Side-chain changes in a minibinder against DsrEFH subunit H

The target is subunit H of the bacterial hexameric sulfur relay protein rDsrEFH.

Target sequence: MSILHLVNKSPYERDSLDTAADYMVDGDAMLLIEDGVYAAMSGGKAASKISGMKVSVLGPDLAARGISEEKLVDGVTVVDYAGFVDLVESNDKVQSWL

Starting binder: SKEMKKLIKKLRRILRRLNKGVKPEDVEPRAIVDTMISMYNDAVKAFDKGTPAGEKEAAEILLPLMKDLPDFLLYYAPPGSSVANAFDANN

Backbone model:
Amino acid sequence: MSILHLVNKSPYERDSLDTAADYMVDGDAMLLIEDGVYAAMSGGKAASKISGMKVSVLGPDLAARGISEEKLVDGVTVVDYAGFVDLVESNDKVQSWL
Amino acid sequence: SKEMKKLIKKLRRILRRLNKGVKPEDVEPRAIVDTMISMYNDAVKAFDKGTPAGEKEAAEILLPLMKDLPDFLLYYAPPGSSVANAFDANN
Repeated sequence: MSILHLVNKSPYERDSLDTAADYMVDGDAMLLIEDGVYAAMSGGKAASKISGMKVSVLGPDLAARGISEEKLVDGVTVVDYAGFVDLVESNDKVQSWL
Repeated sequence: SKEMKKLIKKLRRILRRLNKGVKPEDVEPRAIVDTMISMYNDAVKAFDKGTPAGEKEAAEILLPLMKDLPDFLLYYAPPGSSVANAFDANN
């Protein structure tokens, strides 16, 4: 069983990412959307935690915030809306962390 | 196209799970699921025409559907919710 964890808040605003990370097991994935995309920036407070997990970011939300892909933690995958559909379809559950 | 056909199949699986898992008692998420299913069916009807115009019409319906899905899941799929549990495929 695999879970796609959705996180939409910056780690500088909330502990939602940390809570989701505590629930994650091998085979799970995390998708960062809205202000959650800031967690994937290299050198940020969540960067070491991000590098230890399977993490994707929604590309439209990066673009809206002017964040280039080269500033992301190595191994983070950028997905468009079709890639989001792939993530939802390929995981057994979806859980949001507000 | 081949890529759109794959996308339609993936959306069908997602919407089938939501349709089964979201109960009528959950009025707000139920109404949204019904709307997404209606949009999906319209897109498939357009795609099944087998013409370039039909494929364009299908794409124009599918894009807003795909944009609505992350917001729906974010708001309605916290742990323990019926929406989160709709994807329990072993579920």

All structures and outcomes here are predictions, with no measured affinities behind them.

The first candidate makes L7I, M66Q and L73E. The binder's L7 touches target V85, M66 touches target Y81 and V85, and L73 sits against target F84, V88 and V94. Predicted binding drops sharply, and no reliable bound arrangement emerges. Burying a charged glutamate among nonpolar side chains is a likely cause, though the other changes may contribute.

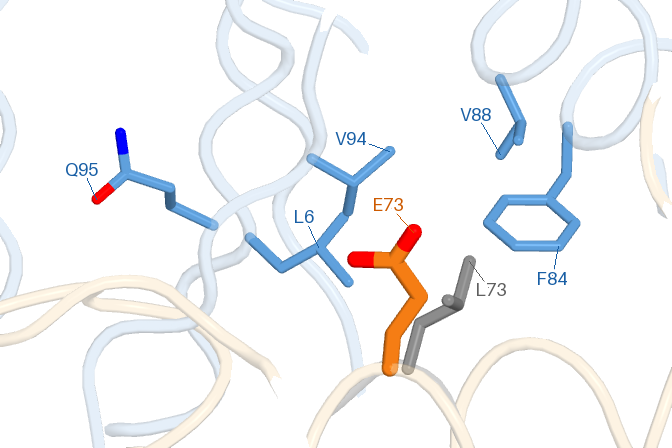
L73E overlaid on the earlier pose near target F84, V88 and V94, with the old side chain gray, the new one orange and target residues blue. These views use one predicted model apiece and draw its polar contacts as dashes; the discussion ignores those that don't recur across predictions.

Next is V83T, at a binder helix 4 position with no lasting target contact. Modelled binding moves upward, making this the baseline. Threonine makes no lasting contact either, but the binder shifts. Its Y75 gains target L98, while P70 loses target Y81, P79 loses target Q95, and A77 loses its backbone-to-backbone hydrogen bond with target S96. These contacts don't readily explain the gain.

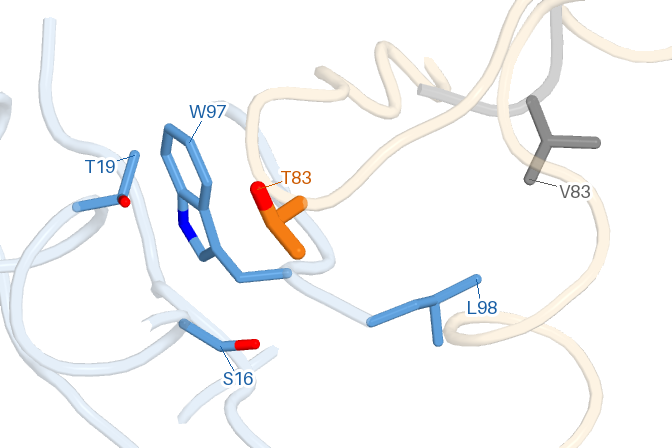
V83T, with the old binder overlaid on the new pose, near target W97 and L98.

K10R, K67W and P70Y come together. The binder's K10 touches target E89 and forms a salt bridge with D86, while K67 rests on target Y81 and P70 on target F84. The model expects diminished binding, so the baseline stands. R10 and W67 keep the same partners. Y70 reaches target I33, L58, Y81 and F84 and hydrogen-bonds to E34 and D61, but binder Y75 loses target L98. More contacts need not mean a better fit, though no single change can be blamed.

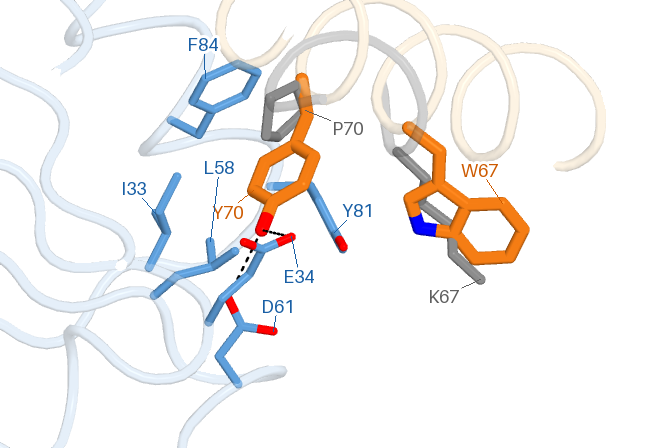
P70Y and K67W with target I33, E34, L58, D61, Y81 and F84.

The next candidate combines A31S, P70L and the reversion T83V. Of the old residues, only P70 holds a steady contact, with target F84. This variant is probably the stronger binder, and it becomes the baseline. S31 and V83 stay off the target, while L70 fits against target L6, I33 and F84. The pose shifts, bringing binder L63 onto target Y81 and restoring the lost A77 and P79 contacts. Leucine plausibly fills a hydrophobic hollow and suits helix 3 better than proline, but its effect isn't isolated.

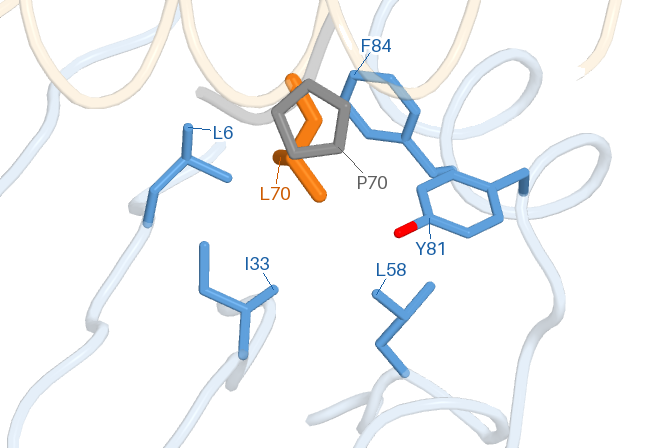
P70L with target L6, I33, L58, Y81 and F84.

R13K alters a helix 1 residue that forms a salt bridge with target E89. It probably leaves the binder holding on about as tightly, and the baseline is kept. Lysine preserves the bridge, so either positive side chain seems to serve.

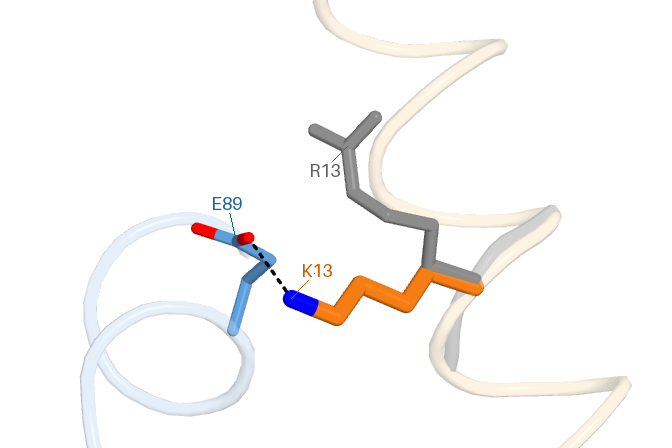
R13K beside target E89.

R17F replaces a helix 1 arginine that only grazes target D92. Recognition of the target is predicted to continue essentially unaltered, and the change isn't adopted. The phenylalanine finds no steady partner. Binder R13 gains a hydrogen bond to the backbone of target E89 as I14 loses touch with that residue, apparently minor adjustments at the interface's edge.

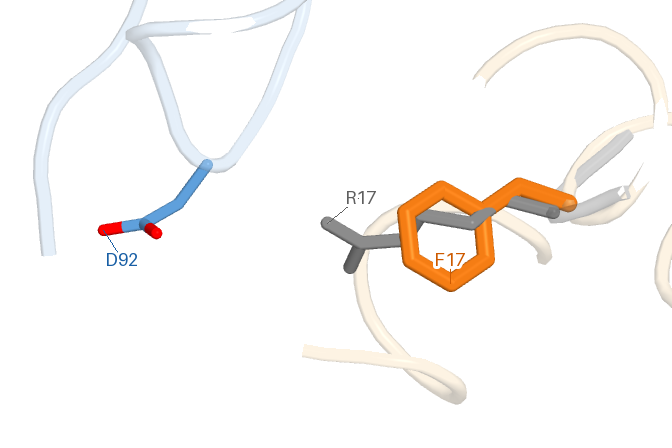
R17F near target D92.

Then come L69N, L74M and P78S. The binder's L69 leans on target F84, and P78 brushes target S96. L74 touches target N8, I33 and L98 and hydrogen-bonds through its backbone to S96. Computed binding falls steeply, leaving no trustworthy pose, so all three are dropped. Putting polar asparagine against the F84 ring is a plausible cause, though only an inference.

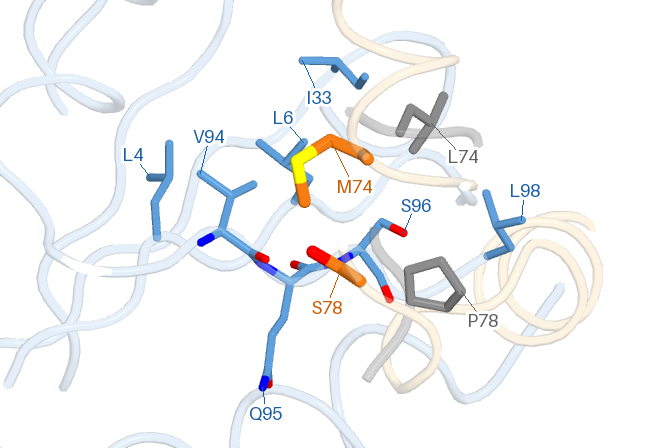
L74M and P78S overlaid on the earlier pose near target I33, S96 and L98.

Another candidate makes L7V, L74N and A84V. Binder L7 rests on target A82 and V85, L74 has the contacts just described, and binder A84 skims target K93, V94 and Q95. Modelled binding moves neither up nor down appreciably, and the baseline remains. V7 now just brushes its partners, and V84 grazes only target V94. N74 loses target L98 but keeps N8, I33 and the S96 hydrogen bond. That bond uses the backbone, which may be why a polar side chain is tolerated here.

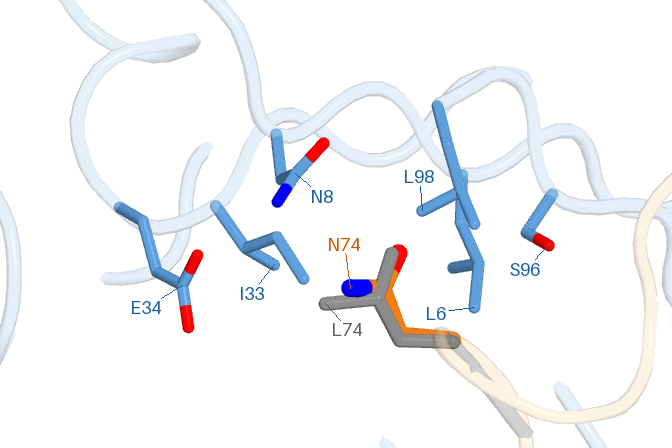
L74N with target N8, I33, S96 and L98.

Y76F removes a hydroxyl from a helix 3 residue with no persistent target contact. The model expects much the same binding, so tyrosine stays. Phenylalanine doesn't engage the target either, suggesting the hydroxyl has no interface role.

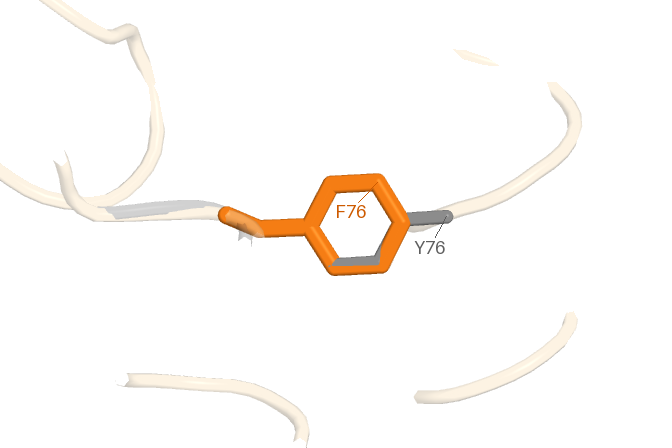
Y76F, with no target residue close enough to draw.

K10R returns, this time with L69V and L73M. Binder K10 bridges to target D86, L69 touches target F84, and L73 meets target F84, V88 and V94. Against the baseline, this is probably the weaker binder, and it is set aside. R10 keeps the salt bridge, V69 and M73 keep their partners, and neighbors even add contacts. The shorter valine may cover F84 less well, but the contacts don't settle the cause.

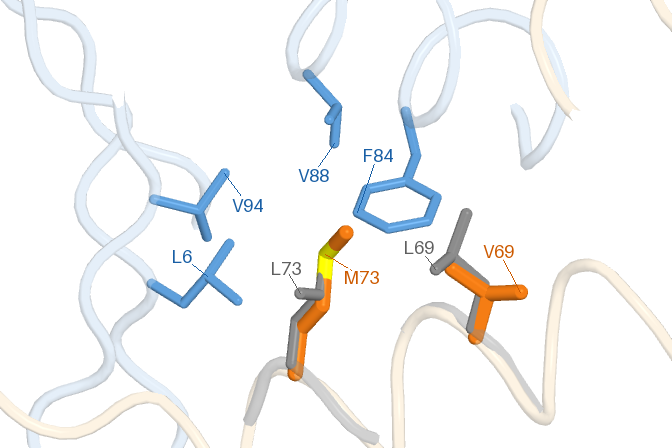
L73M and L69V with target L6, F84, V88 and V94.

M66W acts alone on the helix 3 methionine that spans target Y81 and V85. It probably leaves the binder gripping far less tightly, so methionine stays. Tryptophan touches Y81 but loses V85, and binder L70 comes away from target L6. The large, rigid ring likely fits poorly where a flexible chain can settle, disturbing the packing nearby.

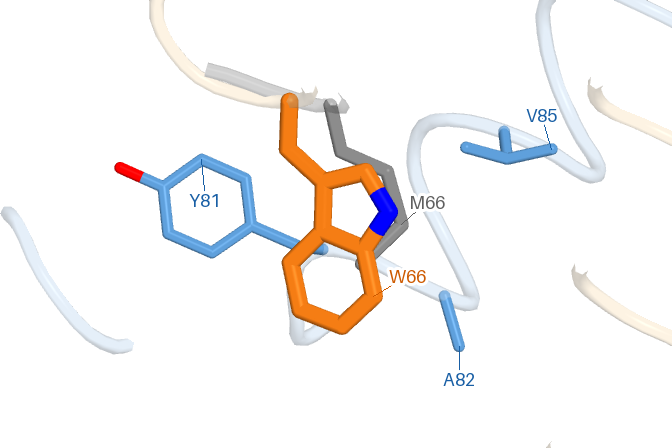
M66W with target Y81, A82 and V85.

Now L73M is made by itself, at the leucine facing target F84, V88 and V94. Recognition should carry on about as before, according to the model, and the baseline holds. Methionine reaches the same residues, consistent with a site that wants a medium-sized nonpolar group. The earlier triple's loss therefore more likely involves K10R, L69V or the combination.

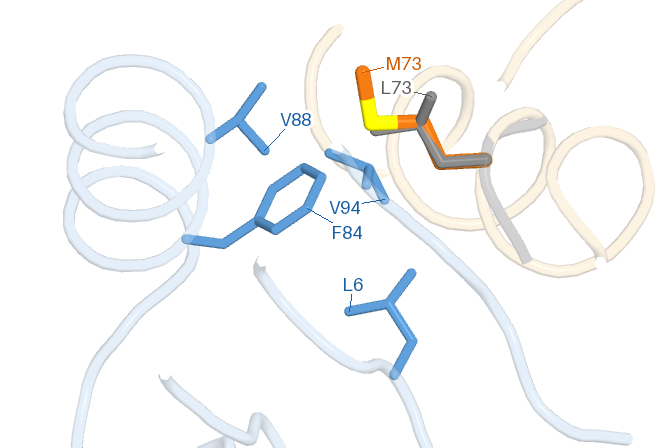
L73M with target L6, F84, V88 and V94.

A77Y enlarges a binder loop residue whose backbone hydrogen-bonds to target S96. Predicted binding stays put, and alanine is retained. Tyrosine preserves those bonds and adds contact with target V94, so the backbone appears to do the useful work here.

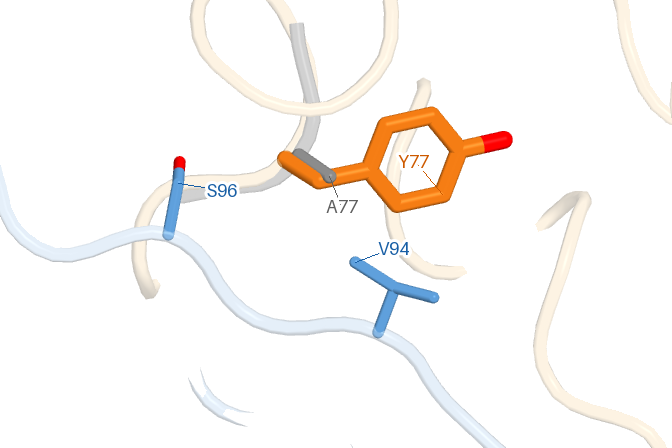
A77Y with target V94 and S96.

R13L, R17F and A84S follow. Binder R13 bridges to target E89, R17 grazes target D92, and A84 skims target K93 to Q95. Modelled binding shows no real movement, and none is carried forward. L13 gives up the salt bridge, F17 has no steady partner, and S84 hydrogen-bonds to the backbone of target V94. Binder A77 gains target V94 while L70 loses target L6. Either the bridge matters little or the gains offset the losses.

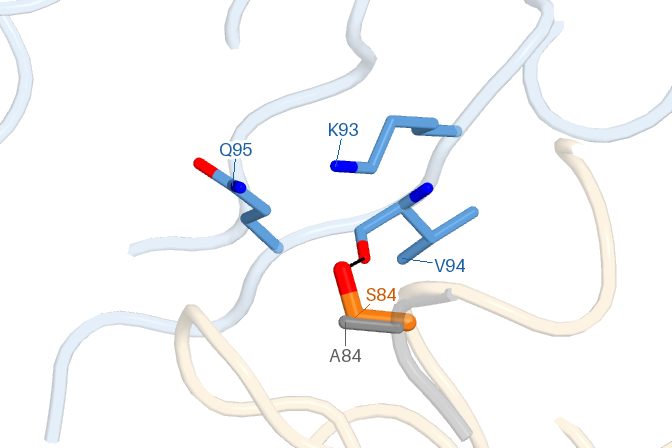
A84S with target K93, V94 and Q95.

The next candidate carries L69K, L74I and F87I. Binder L69 covers target F84, L74 touches target N8, I33 and L98, and the loop residue F87 lies against target V88, K93 and V94. The model expects greatly diminished binding and finds no dependable pose, so the baseline stands. As with L69N, a polar group at 69 accompanies the collapse, although losing the F87 ring or introducing a beta-branched residue at 74 could also matter.

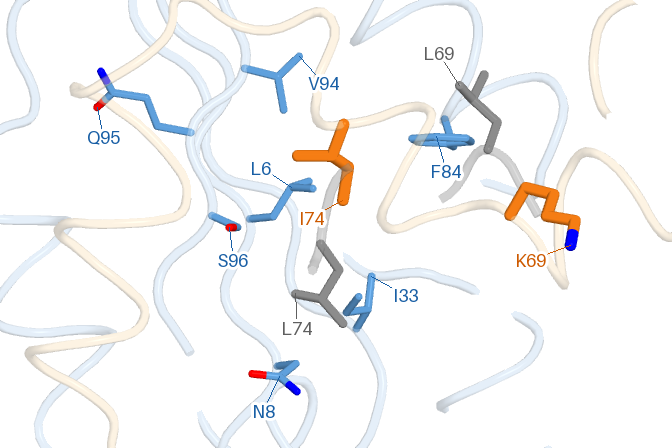
L74I and L69K overlaid on the earlier pose near target I33, F84 and S96.

D48E lengthens an acidic helix 2 residue that has no stable target contact. The variant is probably an equally good binder, and aspartate is kept. Glutamate holds the same charge and likewise stays clear of the target.

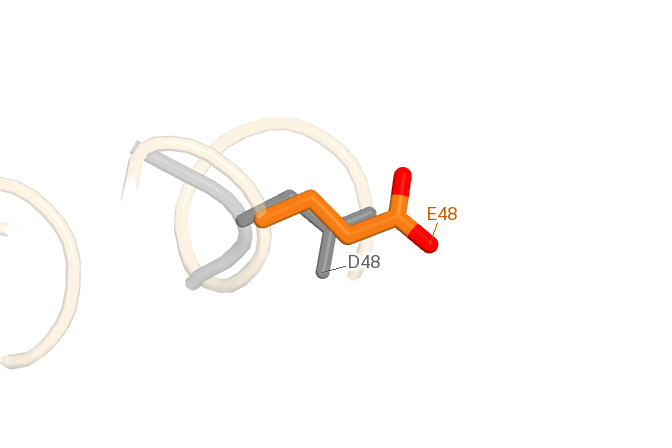
D48E, with no target residue near enough to show.

The best design overall is the one from the A31S, P70L and T83V candidate. With position 83 back at valine, it differs from the start only by A31S and P70L. Its interface is modelled with confidence, and it is predicted to bind far better than the starting binder.

Final binder: SKEMKKLIKKLRRILRRLNKGVKPEDVEPRSIVDTMISMYNDAVKAFDKGTPAGEKEAAEILLPLMKDLLDFLLYYAPPGSSVANAFDANN

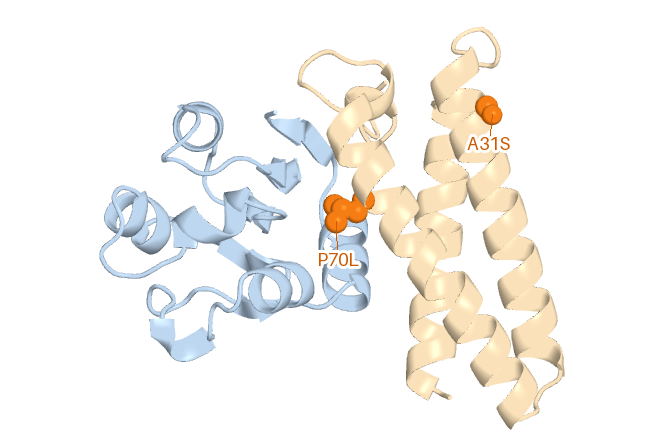
The final complex, with the target pale blue, the binder pale orange and side chains that differ from the start as orange spheres.

For this target, the predictions favor a hydrophobic face on binder helix 3, built from medium-sized side chains. That means methionine at 66 against target Y81 and V85, leucine at 69 against F84, leucine at 70 against L6, I33 and F84, and leucine or methionine at 73 against F84, V88 and V94. Binder L7, L11, I14 and F87 extend that face over target V85 and V88, and K10 pairs with target D86. At binder positions 74 and 77, the backbone hydrogen bonds to target S96 seem more important than the side chain, while 13, 17, 48, 76 and 84 tolerate the changes tried.

The predictions argue most directly against tryptophan at 66. Polar or charged residues at 66, 69 and 73, tyrosine at 70 and arginine at 10 also look best avoided, though each appears only alongside other changes.